# Tuning a minibinder against a MarR-type protein from Williamsia

The starting design was a 93-residue minibinder modelled against an HTH MarR-type domain-containing protein from an unclassified Williamsia.

Target sequence: MMMTQAYGDGESTPDLTSFGLLVKDIHHLSVRRADPLVTRIGLTFAQFNLLKAISRQPGITGADLAVVTLATPQAVAQLSARIEETGYIRREQLKGRSIGHYVTDSGSKVLAEGHELMWSVHQKTLSVLTEQEKVELVSMLGRLRAKLIEDLE

Starting binder: GDVKIKRKLVVEEEGGGPLLIGLDHYYKNEKGDPATLEVMIDNDGVQFLNEPRGEKAKKIARILKERFEELKKVKNKEELDKLLEEIKKEIES

Modelled complex:
Amino acid sequence: MMMTQAYGDGESTPDLTSFGLLVKDIHHLSVRRADPLVTRIGLTFAQFNLLKAISRQPGITGADLAVVTLATPQAVAQLSARIEETGYIRREQLKGRSIGHYVTDSGSKVLAEGHELMWSVHQKTLSVLTEQEKVELVSMLGRLRAKLIEDLE
Amino acid sequence: GDVKIKRKLVVEEEGGGPLLIGLDHYYKNEKGDPATLEVMIDNDGVQFLNEPRGEKAKKIARILKERFEELKKVKNKEELDKLLEEIKKEIES
């Protein structure tokens, strides 16, 4: 004989596993929305992401670039070569066998254009929220990011 | 050198509501390489979305931290724009 729950989900612990699934889905769907927009300025999203990472740390090595972009070293090398052909980055052999990556003046300009396009993607995505909710959400995400970075130290 | 500041997200409420300011600093580092420093400022503080590296980025970071209490107290868009212009001049000085 099975007892029926008097109050099903009302007594359950919050489903924290949905946090990870929601973050993953929002990121992937945002990338899908962004791709056609950055293509109009001559970049794939992967190329834009790499250019942004280089701009944040001029001289970054391919190994570190792979880490921060969550890509393989081979993918970084292929994307870097493609972007260098456009004149948006330059590469320089550093000490040992490392290669440093640098944004050019034209790369900085196209990065700024891509950043404005990404802003429009975010505005559309967040339009389901009030202005107050947008502020609260972004602030909470910043705190989560800071915690995760602190844990790596 | 020349520093361009772009605001990404600003929530403005009369009477000192919640603060969220996004600042992207486009500058050239000490070696002449284009670089960015991305910053988010809310009621809790100044957060650097990438590490300030080198003299120019560290100067920007220092100025923003020193001015945080003023940024926190702005009441409207006009006060914010005025303060950001003062900050830009200080960075460029």
């Amino acid at each position: 004989m099975m007892m029926t729950q008097a109050y099903g989900d009302g007594e359950s612990t919050p489903d924290l596993t949905s946090f990870g699934l929601l973050v993953k889905d929002i990121h992937h769907l945002s990338v899908r929305r962004a791709d056609p927009l950055v293509t109009r300025i001559g970049l794939t999203f992967a190329q834009f992401n790499l250019l942004k990472a280089i701009s944040r740390q001029p001289g970054i090595t391919g190994a570190d670039l792979a880490v921060v972009t969550l890509a393989t070293p081979q993918a970084v090398a292929q994307l870097s070569a493609r972007i260098e052909e456009t004149g948006y980055i330059r590469r320089e052999q550093l000490k040992g066998r490392s290669i440093g990556h640098y944004v050019t003046d034209s790369g900085s300009k196209v990065l700024a254009e891509g950043h404005e396009l990404m802003w429009s993607v975010h505005q559309k995505t967040l339009s389901v929220l009030t202005e107050q909710e947008k502020v609260e959400l972004v602030s909470m995400l910043g705190r989560l990011r800071a915690k995760l970075i602190e844990d790596l130290e | 050198g020349d520093v361009k500041i772009k605001r990404k997200l600003v929530v403005e409420e009369e009477g000192g509501g919640p603060l969220l300011i996004g600042l992207d600093h486009y500058y050239k580092n000490e070696k002449g390489d284009p670089a960015t420093l991305e910053v988010m400022i809310d009621n809790d503080g100044v957060q650097f979305l990438n590490e300030p590296r080198g003299e120019k980025a560290k100067k920007i970071a220092r100025i923003l931290k020193e001015r945080f209490e003023e940024l926190k107290k702005v009441k409207n868009k006009e006060e914010l724009d005025k303060l950001l212009e003062e900050i830009k001049k200080e960075i460029e000085s």

Three binder strands and nearby loops lay across a mostly helical surface. Strand 1 met the target's Glu116 and Trp119, strand 2 ran from its Val135 and Val138 past His115 to Asp105, and strand 3 reached its Ser55, Arg56 and Arg90. All structures and outcomes here reflect what a structure predictor computed, and none was measured at the bench. Each design was built from, and compared with, the best so far, called the reference.

## Strand 3 and the target's Tyr102 to Ser108

The first design carried D33M+E38D. Binder Asp33 had formed a salt bridge with the target's Arg90 and rested against its Tyr102, while Glu38 paired with the target's Lys52 and Arg56. The modelled interface deteriorated sharply. Asp38 kept both salt bridges, but Met33 retained only the Tyr102 contact. A long, nonpolar side chain may have suited that polar site poorly.

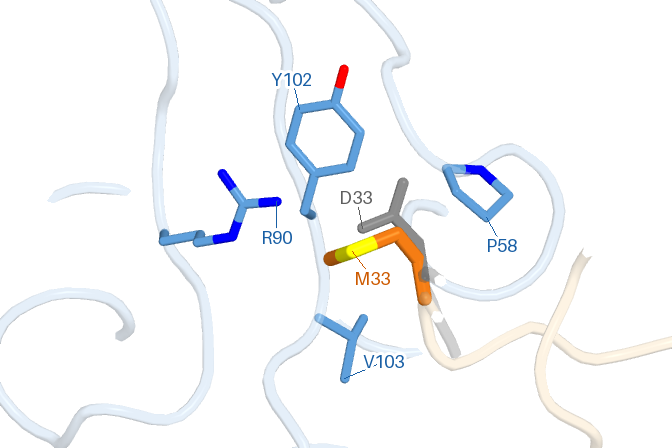
D33M beside the target's Pro58, Arg90, Tyr102 and Val103, with the old side chain gray, the new one orange and target residues blue. Only one of the repeated predictions is pictured each time, with dashes for its possible hydrogen bonds; the text goes by what most predictions agree on, which may be fewer bonds.

P18I+P34N replaced two prolines: Pro18 had touched the target's Gln132 and Val135, and Pro34 its Val103 and Ser108. This design was superior by the score and became the reference. Ile18 made no steady contact. Asn34 preserved the packing and added hydrogen bonds to the target's Asp105 and the backbone of its Val103 and Thr104. An amide can donate hydrogen bonds where proline cannot, which may explain the gain, although neither mutation was tested alone.

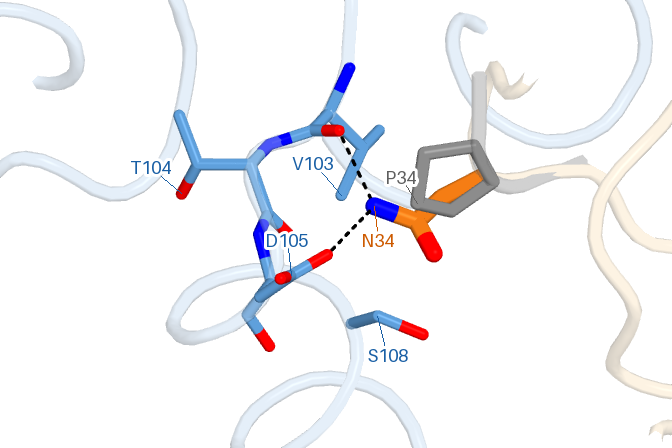
P34N with the target's Val103, Thr104, Asp105 and Ser108.

## Strands 1 and 2 along the target's helices

I5L+R7G changed strand 1 residues that had no steady target contact. The result was inferior by the score. The new residues made no contact either, but binder Leu9 left the target's Trp119, and Val11 left its Glu131 and Lys134. Glycine favors strands poorly and may have loosened this one.

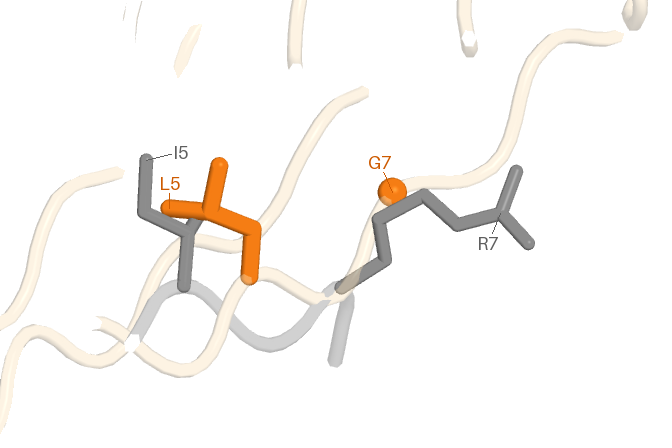
R7G and I5L, with the old binder laid onto the new pose and no target residue near enough to draw.

In E13K+D24F, loop residue Glu13 had been free of the target, while Asp24 had hydrogen-bonded to the target's His115. The modelled interface improved, and both mutations were kept. Lys13 stayed out of contact, whereas Phe24 and binder Tyr26 now packed against His115. Contact between flat rings plausibly outweighed the lost hydrogen bond, though a contribution from Lys13 could not be excluded.

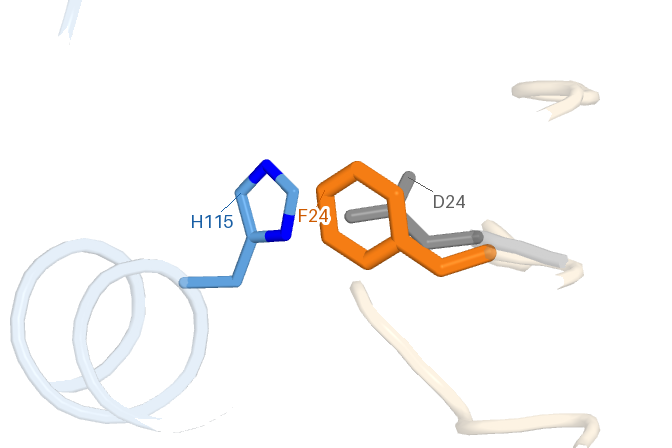
D24F next to the target's His115.

## Around the target's Ser55 to Pro58

A35Q+T36M altered Ala35, which lay against the target's Pro58, and Thr36, which hydrogen-bonded to the target's Ser55 through both backbone and side chain. By the score, this design was far inferior. Gln35 still touched Pro58 and Met36 kept backbone bonds to Ser55, but the side-chain bonds were gone. Losing the threonine hydroxyl, or adding bulk here, may have been the cost.

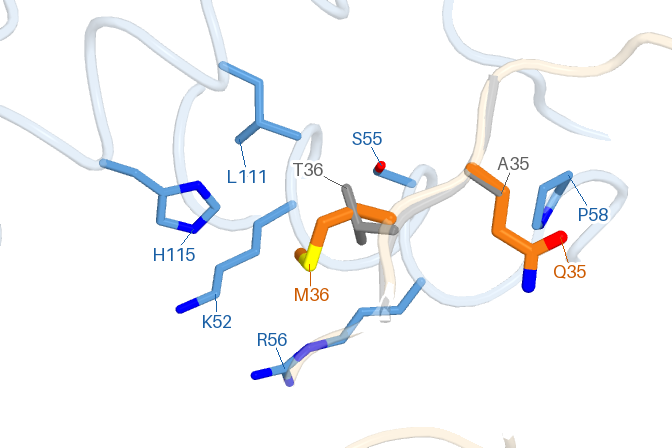
T36M and A35Q near the target's Lys52, Ser55, Arg56 and Pro58.

Next came D33Y+R53T. Asp33 had contacted the target's Pro58, Arg90 and Tyr102, and Arg53 had leaned on its Gln57. A large deterioration of the modelled interface followed, and the binder could not be placed reliably. No new contacts could be read, but bulk at position 33 was again a suspect, as was shortening Arg53.

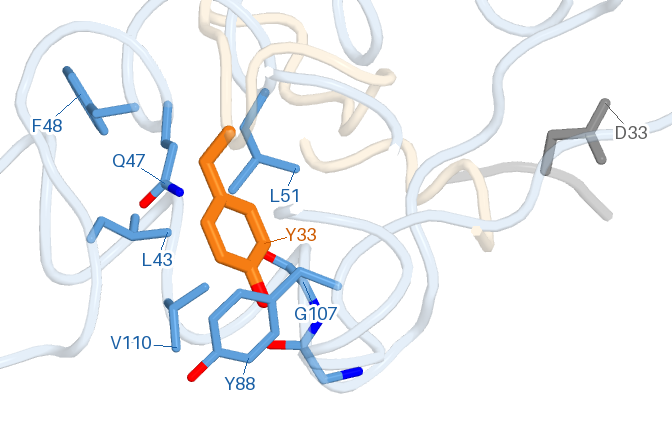
D33Y laid onto the earlier design's pose, with target residues including Gln47, Phe48, Leu51 and Tyr88.

L20A+F24L+N50K+R53Q changed four contacts together. Leu20 had packed against the target's Val138, Phe24 against its His115 and Arg53 against its Gln57, while Asn50 hydrogen-bonded to the backbone of its Arg56. The design proved far inferior by the score, with no dependable pose. Trimming two hydrophobic side chains and putting a positive charge near the target's Arg56 could each have hurt.

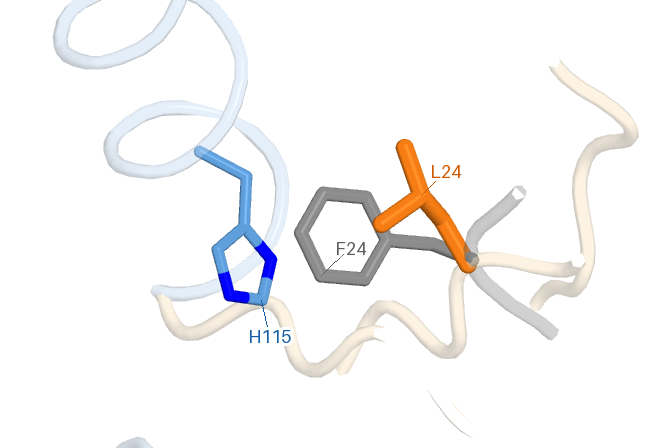
F24L beside the target's His115, with the variant laid onto the earlier design's pose.

V11A+D33S+E38D+N50H spanned both ends of the interface. Val11 had touched the target's Glu131 and Val135, Asp33 its Pro58, Arg90 and Tyr102, and both Glu38 and Asn50 its Arg56. The modelled interface improved, making this the new reference. Ser33 touched only Pro58, so the Arg90 salt bridge was dispensable here. Asp38 and His50 both stayed on Arg56. Along strand 1, Ala11 met the target's Glu131 and Lys134, Lys8 paired with its Glu116, and Val10 packed against its Trp119 while making a backbone hydrogen bond to Lys134. The smaller alanine may have let the strand settle differently, but no mutation could take sole credit.

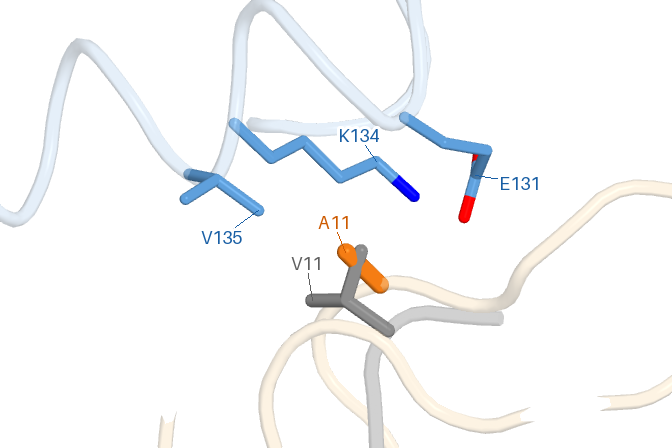
V11A among the target's Glu131, Lys134 and Val135.

## Strand 1 near the target's Trp119 and Glu131

In L9I+K28A, Leu9 had only grazed the target's Trp119, whereas Lys28 had a salt bridge to its Asp105. The modelled interface deteriorated greatly. Ile9 brushed the target's Val135 and Val138, Ala28 had no steady partner, and binder Val10 lost both its contacts. The missing charge pair and a shifted strand were both plausible causes.

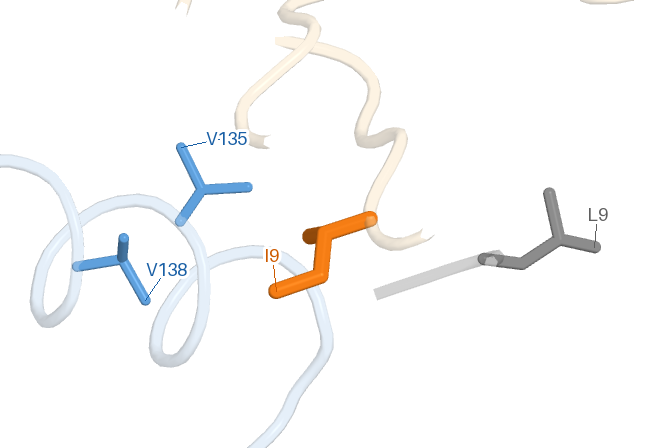
L9I near the target's Val135 and Val138.

K6R+E12H replaced Lys6, in slight contact with the target's Glu116, and Glu12, whose backbone hydrogen-bonded to the target's Glu131. This pair was markedly inferior by the score. Arg6 formed a salt bridge with Glu116, but His12 made no steady contact and binder Val10 again lost its hold. The added charge pair apparently could not offset the disturbance along the strand.

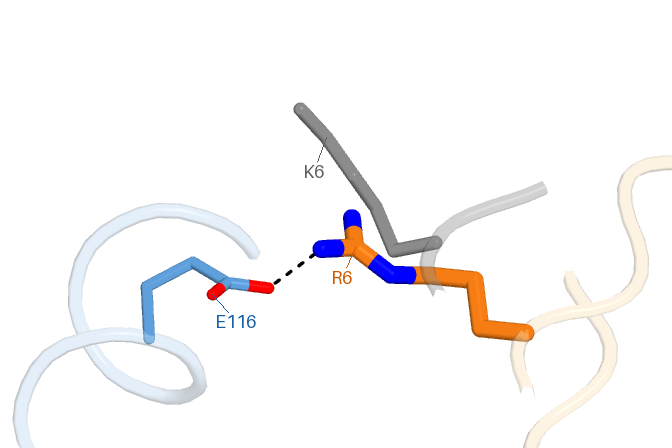
K6R facing the target's Glu116.

K4L+L9P involved Lys4, which had no steady target contact, and Leu9, at the edge of the target's Trp119. The modelled interface deteriorated severely, leaving the binder's position uncertain. Proline lacks a backbone NH and fits strands badly, so it may have distorted strand 1.

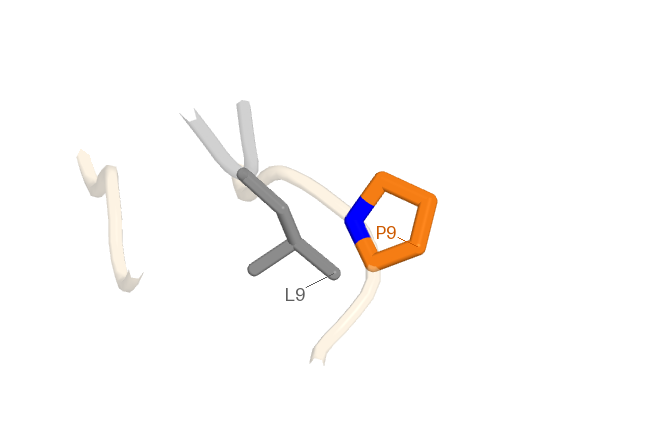
L9P laid onto the earlier design's pose, with no target residue close enough to show.

Before A11W+R53M, Ala11 sat against the target's Glu131 and Lys134, and Arg53 hydrogen-bonded to its Gln57. The outcome was far inferior by the score. Trp11 touched the target's Glu131 and Val135, but binder Val10 and Glu12 lost their backbone bonds to the target, perhaps because the large ring displaced the strand. Met53 packed against Gln57 without a hydrogen bond.

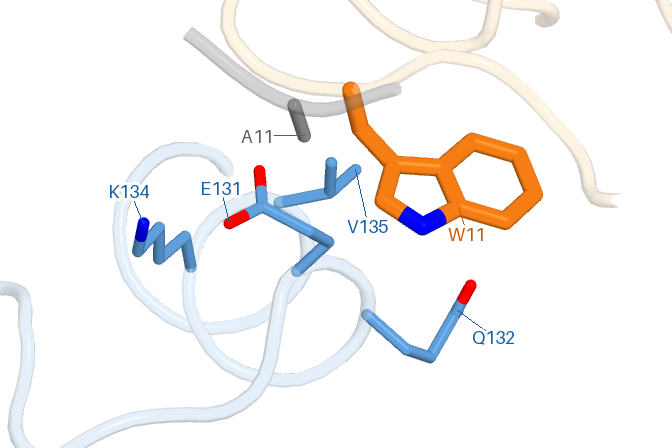
A11W with the target's Glu131, Gln132, Lys134 and Val135.

K6T+K8M+L9K+A11E rewrote much of strand 1. Lys8 had paired with the target's Glu116 and touched its His115 and Trp119. Lys6 and Leu9 had made only glancing contacts, and Ala11 had met the target's Glu131 and Lys134. Here the modelled interface deteriorated steeply. Met8 and Lys9 both packed against Trp119, but the salt bridge vanished, as did the backbone bonds of binder Val10 and Glu12. Glu11 lay near the target's Glu131, where like charges probably repelled.

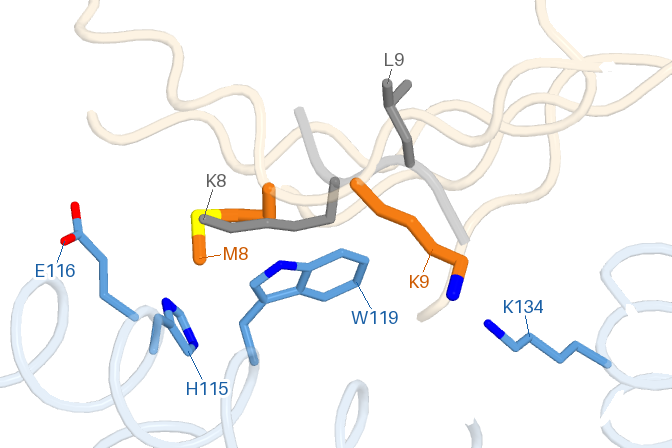
K8M and L9K with the target's His115, Glu116, Trp119 and Lys134.

## From the target's Asp105 to its Ser55 and Arg56

K28Y+R53N replaced Lys28, partner of the target's Asp105, and Arg53, partner of its Gln57. The design was inferior by the score, by a wide margin, and its pose shifted. Tyr28 found no steady contact, and Asn53 touched Gln57 without a hydrogen bond. These long, basic side chains may have helped hold the binder in position.

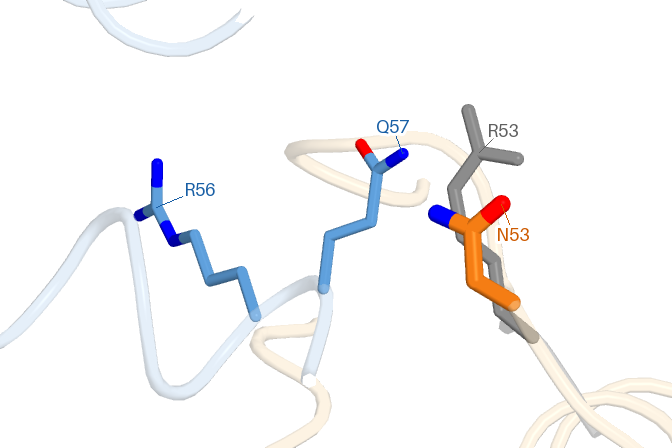
R53N beside the target's Arg56 and Gln57.

In E12D+F24I+A35G+D38E, the original residues had contacted the target's Glu131, His115, Pro58 and Arg56, respectively. The modelled interface deteriorated. Asp12 and Glu38 preserved their interactions, and Ile24 touched the target's His115 and Trp119, but Gly35 only skimmed its Ser55 and Pro58. Binder Lys8 lost its salt bridge and Val10 its contacts. Removing the aromatic ring or the alanine methyl may have loosened the fit.

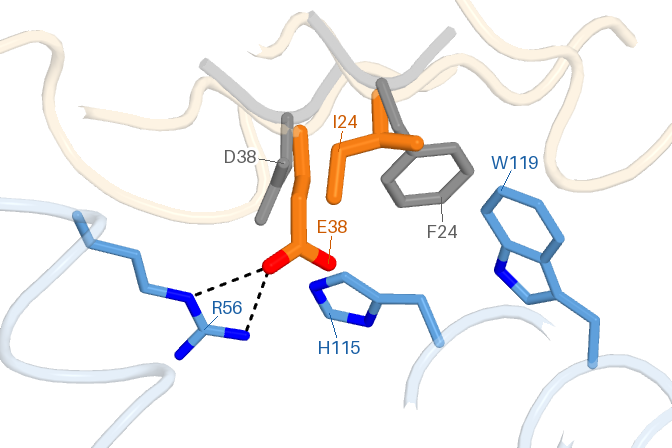
D38E and F24I with the target's Arg56, His115 and Trp119.

K4R+T36V changed Lys4, which lay clear of the target, and Thr36, hydrogen-bonded to the target's Ser55. It was far inferior by the score and yielded no trustworthy pose. Valine resembles threonine in shape but lacks its hydroxyl, pointing to that group as the likely loss, though K4R was not tested separately.

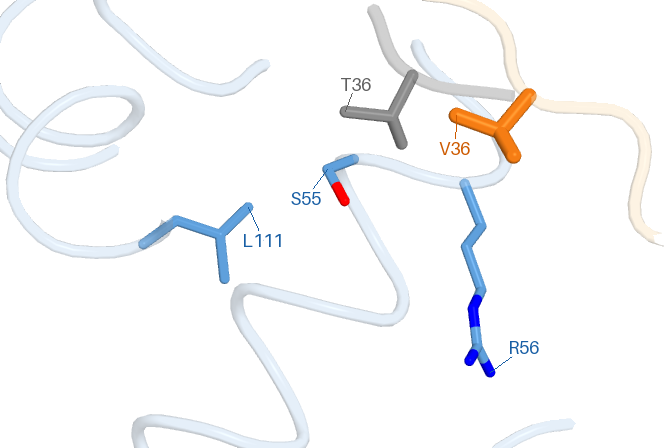
T36V near the target's Ser55, Arg56 and Leu111.

## What the predictions favor

The best design combined P18I+P34N, E13K+D24F and V11A+D33S+E38D+N50H. It was far superior to the start by the score, and its interface was confidently predicted.

Final binder: GDVKIKRKLVAEKEGGGILLIGLFHYYKNEKGSNATLDVMIDNDGVQFLHEPRGEKAKKIARILKERFEELKKVKNKEELDKLLEEIKKEIES

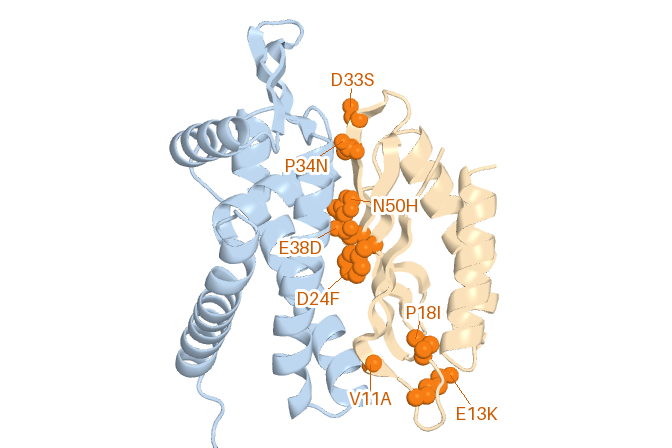
The final complex, with the target pale blue, the binder pale orange and side chains that differ from the start as orange spheres.

Since mutations always came in groups, preferences at single positions remained inferences. On strand 1, the predictions favored Lys8 facing the target's Glu116, Val10 on its Trp119, a small residue at 11, and backbone hydrogen bonds from positions 10 and 12 to its Lys134 and Glu131. On strand 2, they favored leucines at 19 and 20 over the target's Val135 and Val138, aromatic rings at 24 and 26 along its Leu111 to His115, and a positive charge at 28 for its Asp105.

Strand 3 and the following loop called for mostly polar chemistry: a small residue at 33, asparagine at 34 for the target's Val103 to Asp105, alanine at 35 on its Pro58, a hydroxyl at 36 for its Ser55, an acid at 38 for its Arg56, and arginine at 53 for its Gln57. The predictions argued against glycine or proline within strand 1, bulk at 11 or 33, a negative charge at 11, and new contacts gained at the expense of Val10's hold on the target.